The target was UPF0473 protein IAB38_07775 from the Terrabacteria group, possibly a single domain of it.

Target sequence: MDGKNQFKLKDEYGKETIYDVLFTFDNEETNKSYIVYTDNSTDDAGNVQVYASVYYPGTDSTKLDPIETEKEWQVIEKILETIQEEVKKQADSSSEDSSAA

Starting binder: PLNAAPAGVGLSVNALVAIAVRISSSGMRIHFYNLSEREIERLIRGLRRAERRLGGRFDAREDIRQLRRLLRERRAERRRAAQ

Modelled complex:
Amino acid sequence: MDGKNQFKLKDEYGKETIYDVLFTFDNEETNKSYIVYTDNSTDDAGNVQVYASVYYPGTDSTKLDPIETEKEWQVIEKILETIQEEVKKQADSSSEDSSAA
Amino acid sequence: PLNAAPAGVGLSVNALVAIAVRISSSGMRIHFYNLSEREIERLIRGLRRAERRLGGRFDAREDIRQLRRLLRERRAERRRAAQ
């Protein structure tokens, strides 16, 4: 994983997109590993789009499989929510420092 | 696809440590990517401070080992690019 901070995927129309890996995590309950990544695109509201898949570190497979269960999606959403909460705390702290000027 | 409010704001090392601590209680190990050398160095130090503060409730030894390996690789890449 160390030398692969980015990867390319080709869609069904042959278009290649470069993805940045944001983080991965291992889940003991599912015995699966998950990769969370982005193409740095934004939706209409300006939110960065983030994707997640199952991946298979330590194997010959480079395939990404879809997330199969709602529970898995809830875990991923909880992690992203946790990240968003920490971003908000950081912004609030920076805003207070900046406003003193 | 999931929407994340501006992930491009940039997470501080303190935020990354807080996330790692919160996630560890759920039996998961998170690995962050796309960190600069400086960020990796700061993250290692922050994780060690969290270990001391929380005692046995948080163990980052494997995370730190992996981050040290990544740091060595990034430094080697930078040295080759500078030649």

All structures, and all verdicts on whether a mutation helped, hurt or preserved binding, were computed rather than measured.

The L2I+N34E variant was predicted to bind the target worse than the starting binder, which remained the parent. Both positions lay in binder loops: Leu2 had rested against target Leu80, and Asn34 had hydrogen-bonded to the backbone of target Val21. The variant could not be placed reliably on the target, so its contacts were unknown. Glutamate lacks asparagine's amide donor, which may have contributed.

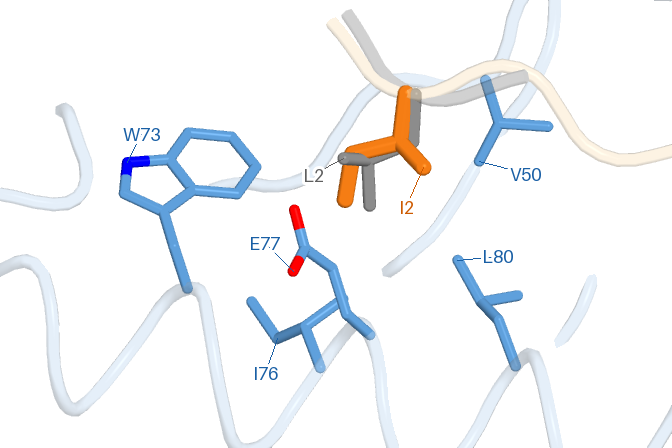
Binder mutation L2I, with the old side chain in gray, the new one in orange and target residues, including Val50, Ile76 and Leu80, in blue. Only one of the repeated predictions is pictured each time, with dashes for its possible hydrogen bonds; a bond that most other predictions lack is treated as absent in the text.

L2A+N34A seemed to diminish predicted affinity sharply. No dependable model of the complex emerged, but alanine would offer little of the hydrophobic surface that binder Leu2 had presented to target Leu80, and no side-chain hydrogen bond for target Val21. Either loss could have mattered.

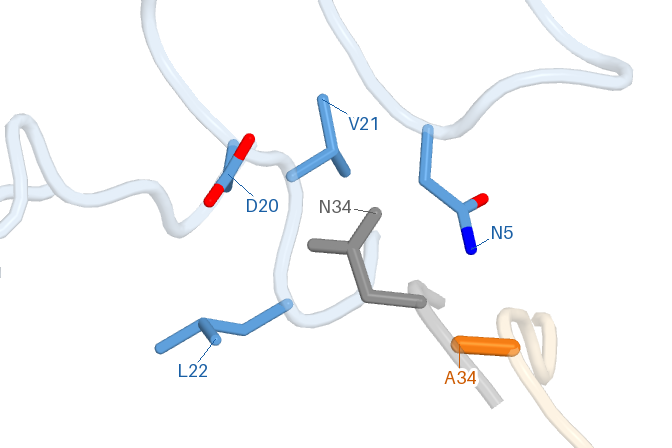
Binder mutation N34A beside target Asn5, Asp20, Val21 and Leu22.

The L11I+M28R variant engaged the target far less strongly than the parent did, according to the prediction. In the parent's loops, Leu11 had touched target Ile83 and Val87, while Met28 had nestled among target Phe25, Asn27, Val75 and Ile79. The variant's placement was uncertain. A charged arginine probably suited that mostly hydrophobic patch poorly, though isoleucine's different branching could also have cost something.

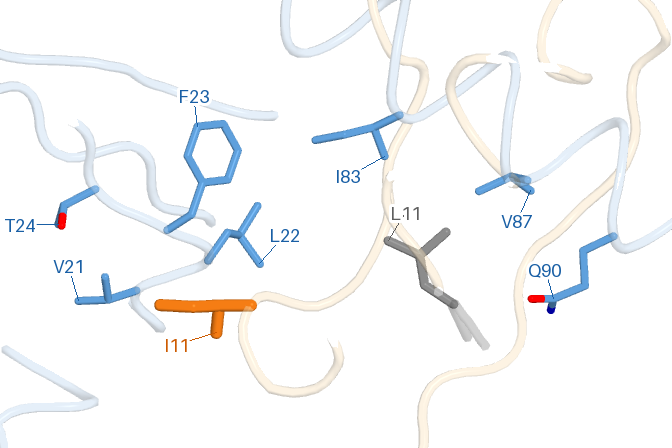
Binder mutation L11I, overlaid on the parent's pose, near target Phe23, Ile83 and Val87.

Had the binder taken on P1I+F32D, the expected result would have been a large loss of binding. Neither loop residue had done much at the interface: Pro1 had no consistent partner, and Phe32 only grazed target Leu22 and Phe23. With no trustworthy structure for the variant, the contacts did not explain the drop. Exchanging an aromatic ring for a charge may have unsettled the binder itself.

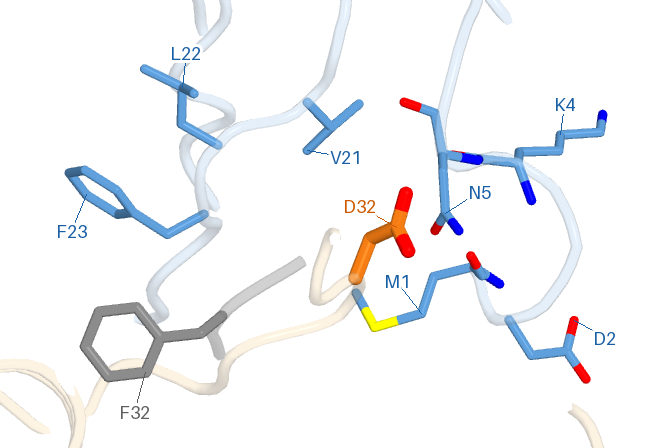
Binder mutation F32D, overlaid on the parent's pose, near target Asn5, Leu22 and Phe23.

The A18M+N34Y variant was computed to bind worse. Ala18, in the binder's first helix, had sat against target Glu86, and the modelling did not establish where either larger side chain went. Tyrosine was unlikely to reproduce the short reach from binder Asn34 to the backbone of target Val21, and methionine may have crowded the helix contact.

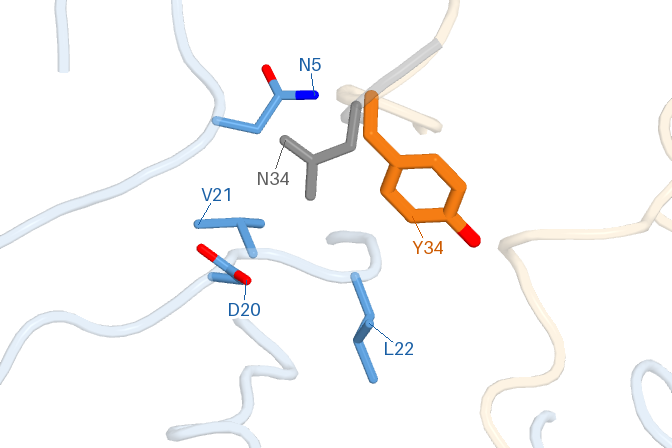
Binder mutation N34Y with target Asn5, Asp20, Val21 and Leu22.

I23N+G27Y appeared to lower the modelled affinity. Ile23, in the binder's first helix, had leaned on target Ile79, whereas Gly27 in the following loop had only brushed target Glu28. The variant had no well-defined binding geometry. A polar amide facing isoleucine was one plausible liability, and the loss of a flexible glycine at the end of the helix was another.

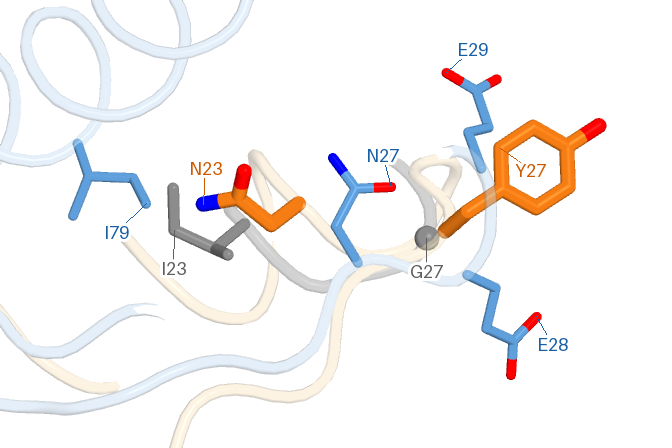
Binder mutations I23N+G27Y near target Asn27, Glu28, Glu29 and Ile79.

The I30Y+Y33I variant was predicted to engage the target much less strongly than the parent did. Ile30, on the binder's strand, had contacted target Phe23. Tyr33, in the loop beyond, had spread across target Asn5 and Val21 through Thr24, with a main-chain hydrogen bond to Leu22. The new contacts could not be determined, but the swap may have added bulk where space was tight while removing a ring that covered a broad surface.

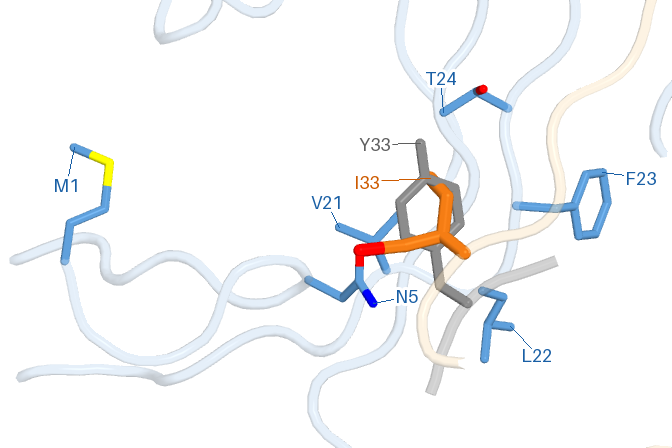
Binder mutation Y33I facing target Asn5 and Val21 through Thr24.

With S26M+Y33H, the computed result was a large improvement in binding, and this variant became the parent. Ser26, at the end of the binder's first helix, had lacked a steady partner, whereas methionine reached Val75, Lys78 and Ile79 on the target helix. Binder His33 kept most of tyrosine's packing and hydrogen-bonded to target Asn5 and Thr24, though it gave up the contacts with Leu22. Elsewhere, binder Arg22 gained a hydrogen bond to the backbone of target Lys78, and binder Ile23 met target Phe23. Covering more of the helix's hydrophobic face was a likely benefit, but neither mutation was tested alone.

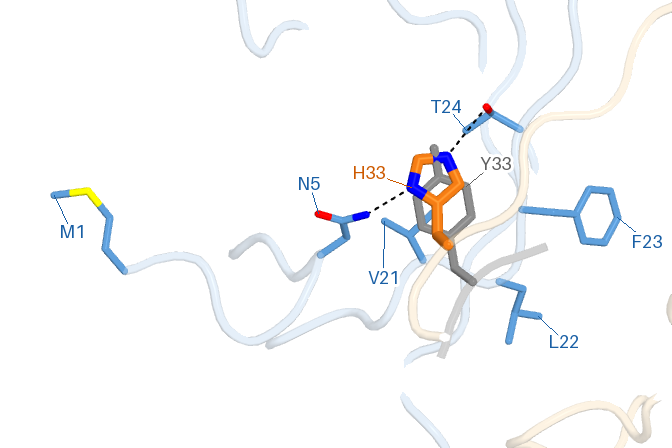
Binder mutation Y33H among target Asn5, Val21, Phe23 and Thr24.

The P6N+S12N variant was predicted to bind about as well as the new parent and was not carried forward. In the binder's N-terminal loop, Pro6 had rested on target Gln84, while its replacement only skimmed target Asn47, Val48 and Val87. Binder Asn12 formed a hydrogen bond to target Gln90, where this parent's serine had held no steady contact. The gain and the loss may have cancelled.

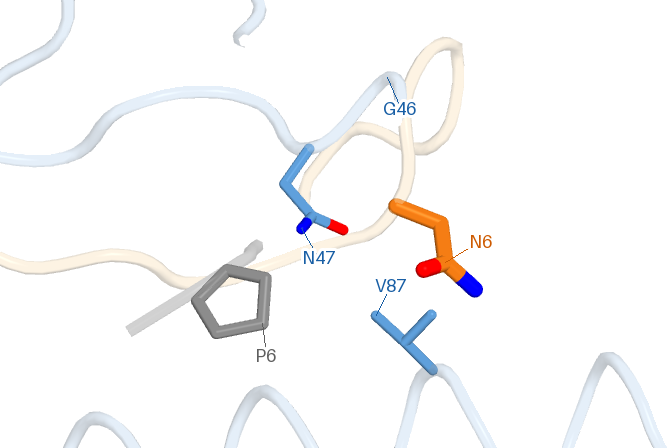
Binder mutation P6N, with the parent overlaid on the variant's pose, near target Gly46, Asn47 and Val87.

A15Y+N34Q seemed to cut predicted affinity severely. Ala15, in the binder's first helix, had touched target Glu86, and binder Asn34 had hydrogen-bonded to the backbones of target Asn5 and Val21. No reliable complex was obtained. Glutamine retains the amide, but its extra methylene may have put that group out of position. The tyrosine could equally have been too large for alanine's place.

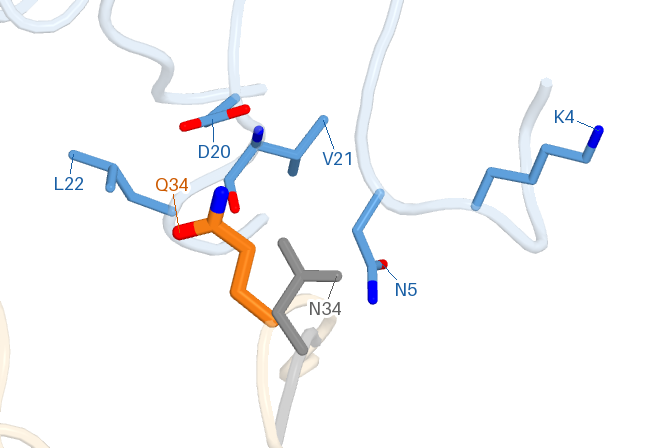
Binder mutation N34Q next to target Lys4, Asn5 and Val21.

The G10A+N34P variant engaged the target far less strongly than the parent did in the calculations. Binder loop position 10 made no lasting contact as either glycine or alanine. Binder Pro34 still lay against target Asn5, but the hydrogen bonds to the backbones of Asn5 and Val21 were gone. Proline has no hydrogen-bond donor, which suggested those bonds mattered, although both mutations could also have restricted their loops.

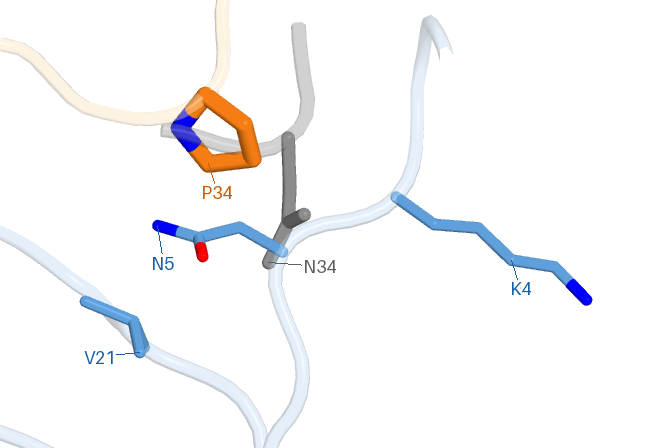
Binder mutation N34P alongside target Lys4, Asn5 and Val21.

When the binder took on I23L+H33Y, the result was an improvement in predicted binding, and both mutations were carried forward. In the binder's first helix, Leu23 kept isoleucine's contacts with target Phe25 and Ile79 but let go of target Phe23. The restored Tyr33 covered the same residues as histidine and kept the hydrogen bond to target Thr24, without the one to Asn5. Binder Met26 also lost touch with target Ile79. The contacts therefore did not account for the gain, which may have come from a subtler fit of shapes.

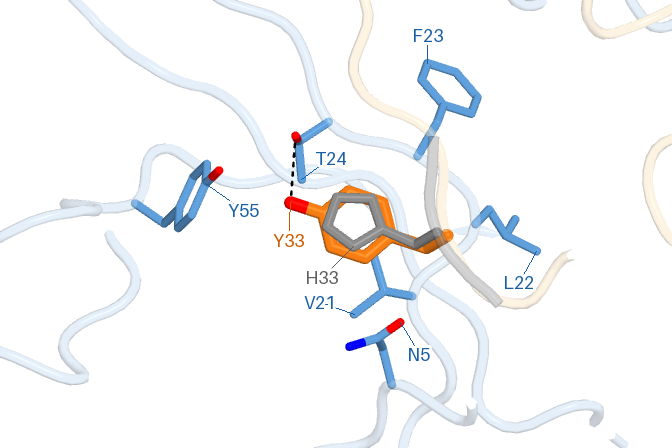
Binder mutation H33Y with target Asn5, Val21, Phe23, Thr24 and Tyr55.

The A5I+R22L variant was predicted to bind better and became the next parent. Ala5, in the binder's N-terminal loop, had scarcely reached target Val48 and Ile83. Ile5 packed against target Val50 and formed a main-chain hydrogen bond with Val48, while binder Ala7 gained one with target Gly46. In the binder's first helix, Leu22 lost arginine's hydrogen bond to the backbone of target Lys78 but packed against both Lys78 and Ile79. Binder Ile19 also picked up Ile79, and Met26 lost Lys78. A beta-branched residue may have encouraged the loop to lie extended along the target, and leucine plausibly suited the nonpolar helix face, but their contributions could not be separated.

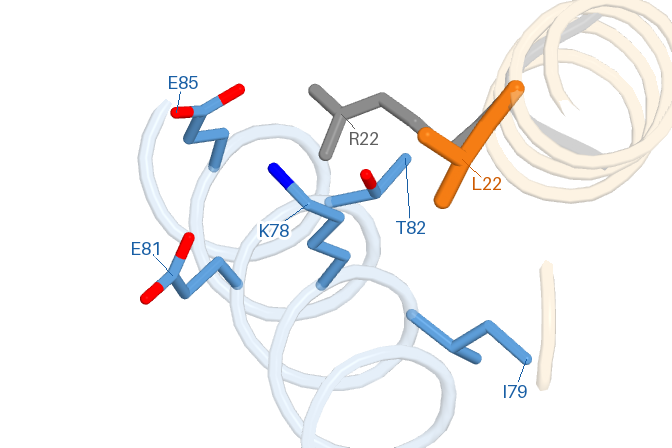
Binder mutation R22L opposite target Lys78, Ile79, Thr82 and Glu85.

M28L+Y33Q appeared to weaken computed affinity greatly. Binder Leu28 retained methionine's contacts with target Phe25, Asn27 and Val75, losing Asp26. Binder Gln33 hydrogen-bonded to target Asn5 and touched Val21 through Phe23, but gave up tyrosine's contacts with Gly3, Lys4 and Thr24, including the hydrogen bond to Thr24. New packing of binder Leu11 against target Leu22, and of binder His31 against target Thr24, did not compensate. Losing the broad aromatic ring was a plausible cause, though the shorter side chain at 28 could have contributed.

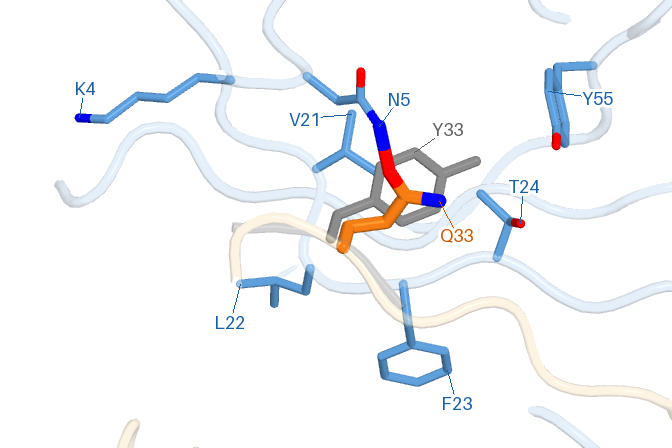
Binder mutation Y33Q near target Lys4, Asn5, Phe23 and Thr24.

The P1Y+L23N variant was modelled as engaging the target far less strongly than the parent did. In this parent, the terminal Pro1 had lain against target Tyr51, and Leu23 against target Phe25 and Ile79. The variant's own contacts were unresolved. As with I23N+G27Y, a loss accompanied asparagine at binder position 23, suggesting that this site needed a hydrophobic side chain, although the tyrosine's role was unknown.

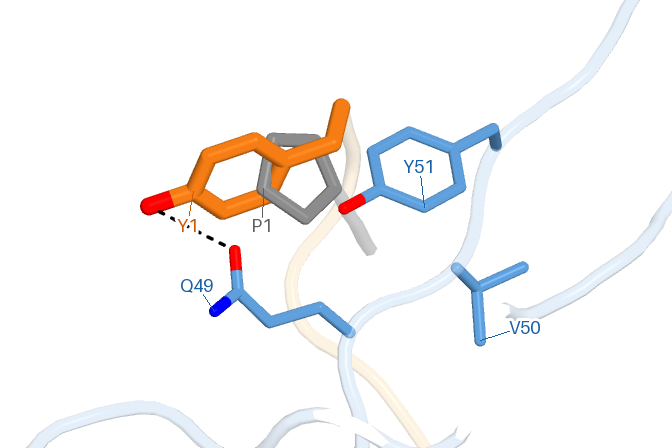
Binder mutation P1Y beside target Gln49, Val50 and Tyr51.

Had the binder adopted N3I+L16M, the predicted result would have been a loss of binding. Binder Asn3 had made only glancing contacts from the N-terminal loop, whereas Ile3 formed a main-chain hydrogen bond with target Val50 and packed against Val50, Leu80 and Ile83. Binder Asn34 also gained a hydrogen bond to target Asn5. On the other hand, binder Leu2 stopped packing against Val50, and Met16 in the first helix lost leucine's faint touch on target Phe23. The contacts did not readily explain the decline, though Ile3 may partly have displaced its neighbor.

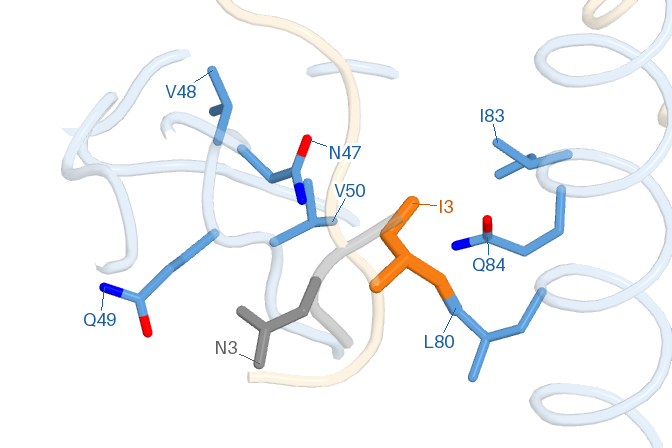
Binder mutation N3I among target Val50, Leu80, Ile83 and Gln84.

The I19L+Y33F variant was expected to bind the target worse. Leu19, in the binder's first helix, kept isoleucine's contacts with target Phe23, Ile79 and Ile83 and added Thr82. Binder Phe33 still covered target Val21, Phe23 and Thr24, and traded Gly3 and Lys4 for Met1 and Asn5. Lacking a hydroxyl, it made no hydrogen bond to Thr24. That pointed to a role for tyrosine's polar tip, although the altered branching at 19 could not be excluded.

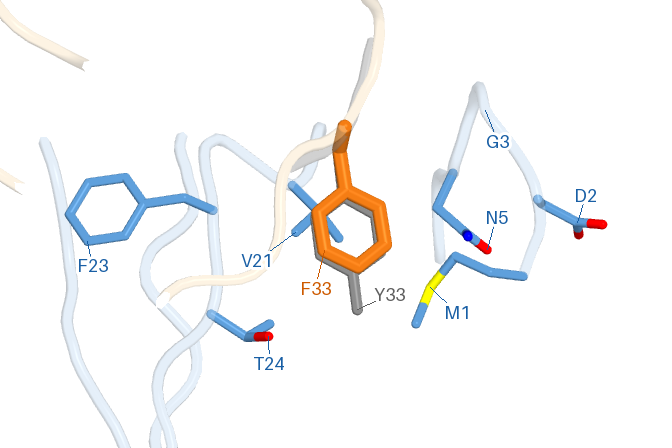
Binder mutation Y33F with target Met1, Asn5, Val21, Phe23 and Thr24.

L2Y+I30N seemed to diminish predicted affinity substantially. Binder Leu2 had packed against target Val50 and Ile76 and shared a main-chain hydrogen bond with Val50. Tyrosine instead touched target Val50, Tyr51 and Trp73 and bonded to the backbone of Ala52. On the binder's strand, Asn30 lost isoleucine's contact with target Phe23 and hardly reached Thr24 and Phe25. Binder Pro1 also left target Tyr51, and Tyr33 lost its hydrogen bond to target Thr24. Removing a hydrophobic partner from Phe23 may have loosened that region, with the rearranged N-terminus possibly adding to the cost.

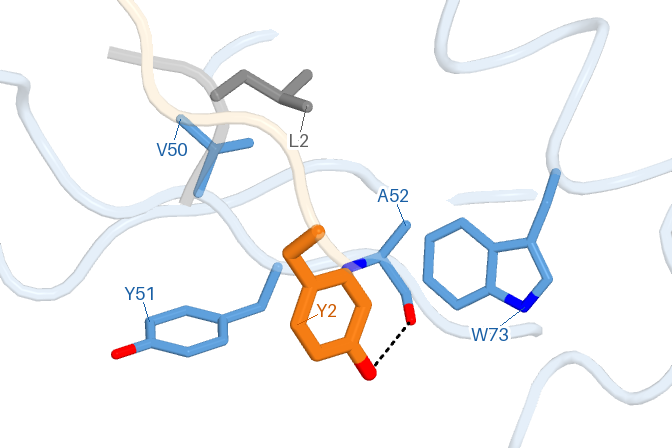
Binder mutation L2Y, with the parent overlaid on the variant's pose, near target Val50, Tyr51, Ala52 and Trp73.

The best design overall carried A5I+R22L+I23L+S26M, with position 33 back at tyrosine. It was predicted to bind far better than the starting binder, and its interface was modelled with confidence.

Final binder: PLNAIPAGVGLSVNALVAIAVLLSSMGMRIHFYNLSEREIERLIRGLRRAERRLGGRFDAREDIRQLRRLLRERRAERRRAAQ

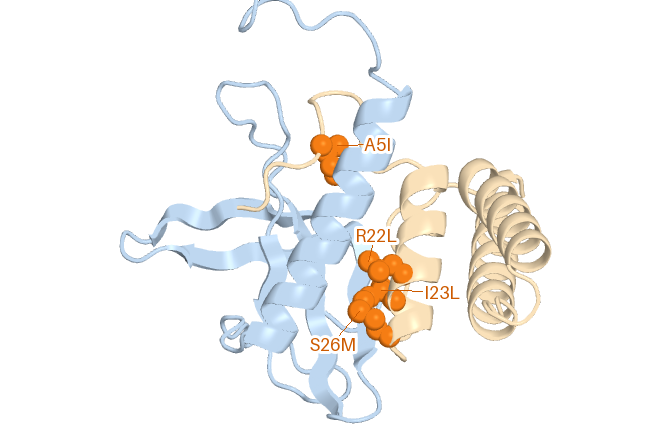
The whole final complex, with the target in pale blue, the binder in pale orange and the side chains of A5I+R22L+I23L+S26M as orange spheres.

The predictions favored a binder that covered target Phe23, Phe25, Val75, Ile79 and Ile83 with nonpolar side chains. Binder Leu11, Ile19, Leu22, Leu23 and Ile30 did much of this, with Met26 and Met28 reaching Val75. They also favored main-chain pairing in two regions: binder Arg29 and His31 with target Asp26 and Thr24, and binder Leu2, Ile5 and Ala7 with target Val50, Val48 and Gly46. Binder position 33 did best with a ring that could also hydrogen-bond to target Thr24, as tyrosine and histidine did. Position 34 did best with asparagine, whose short amide reached the backbones of target Asn5 and Val21.

The predictions disfavored polar or charged replacements at binder positions 23, 28, 30 and 32, a side chain at 33 lacking either the ring or the hydrogen-bonding group, and every replacement of Asn34 tried. Because all mutations came in pairs, these preferences were inferences, best supported where they recurred: keep positions 23 and 30 aliphatic, keep a hydrogen-bonding ring at 33, and leave asparagine at 34.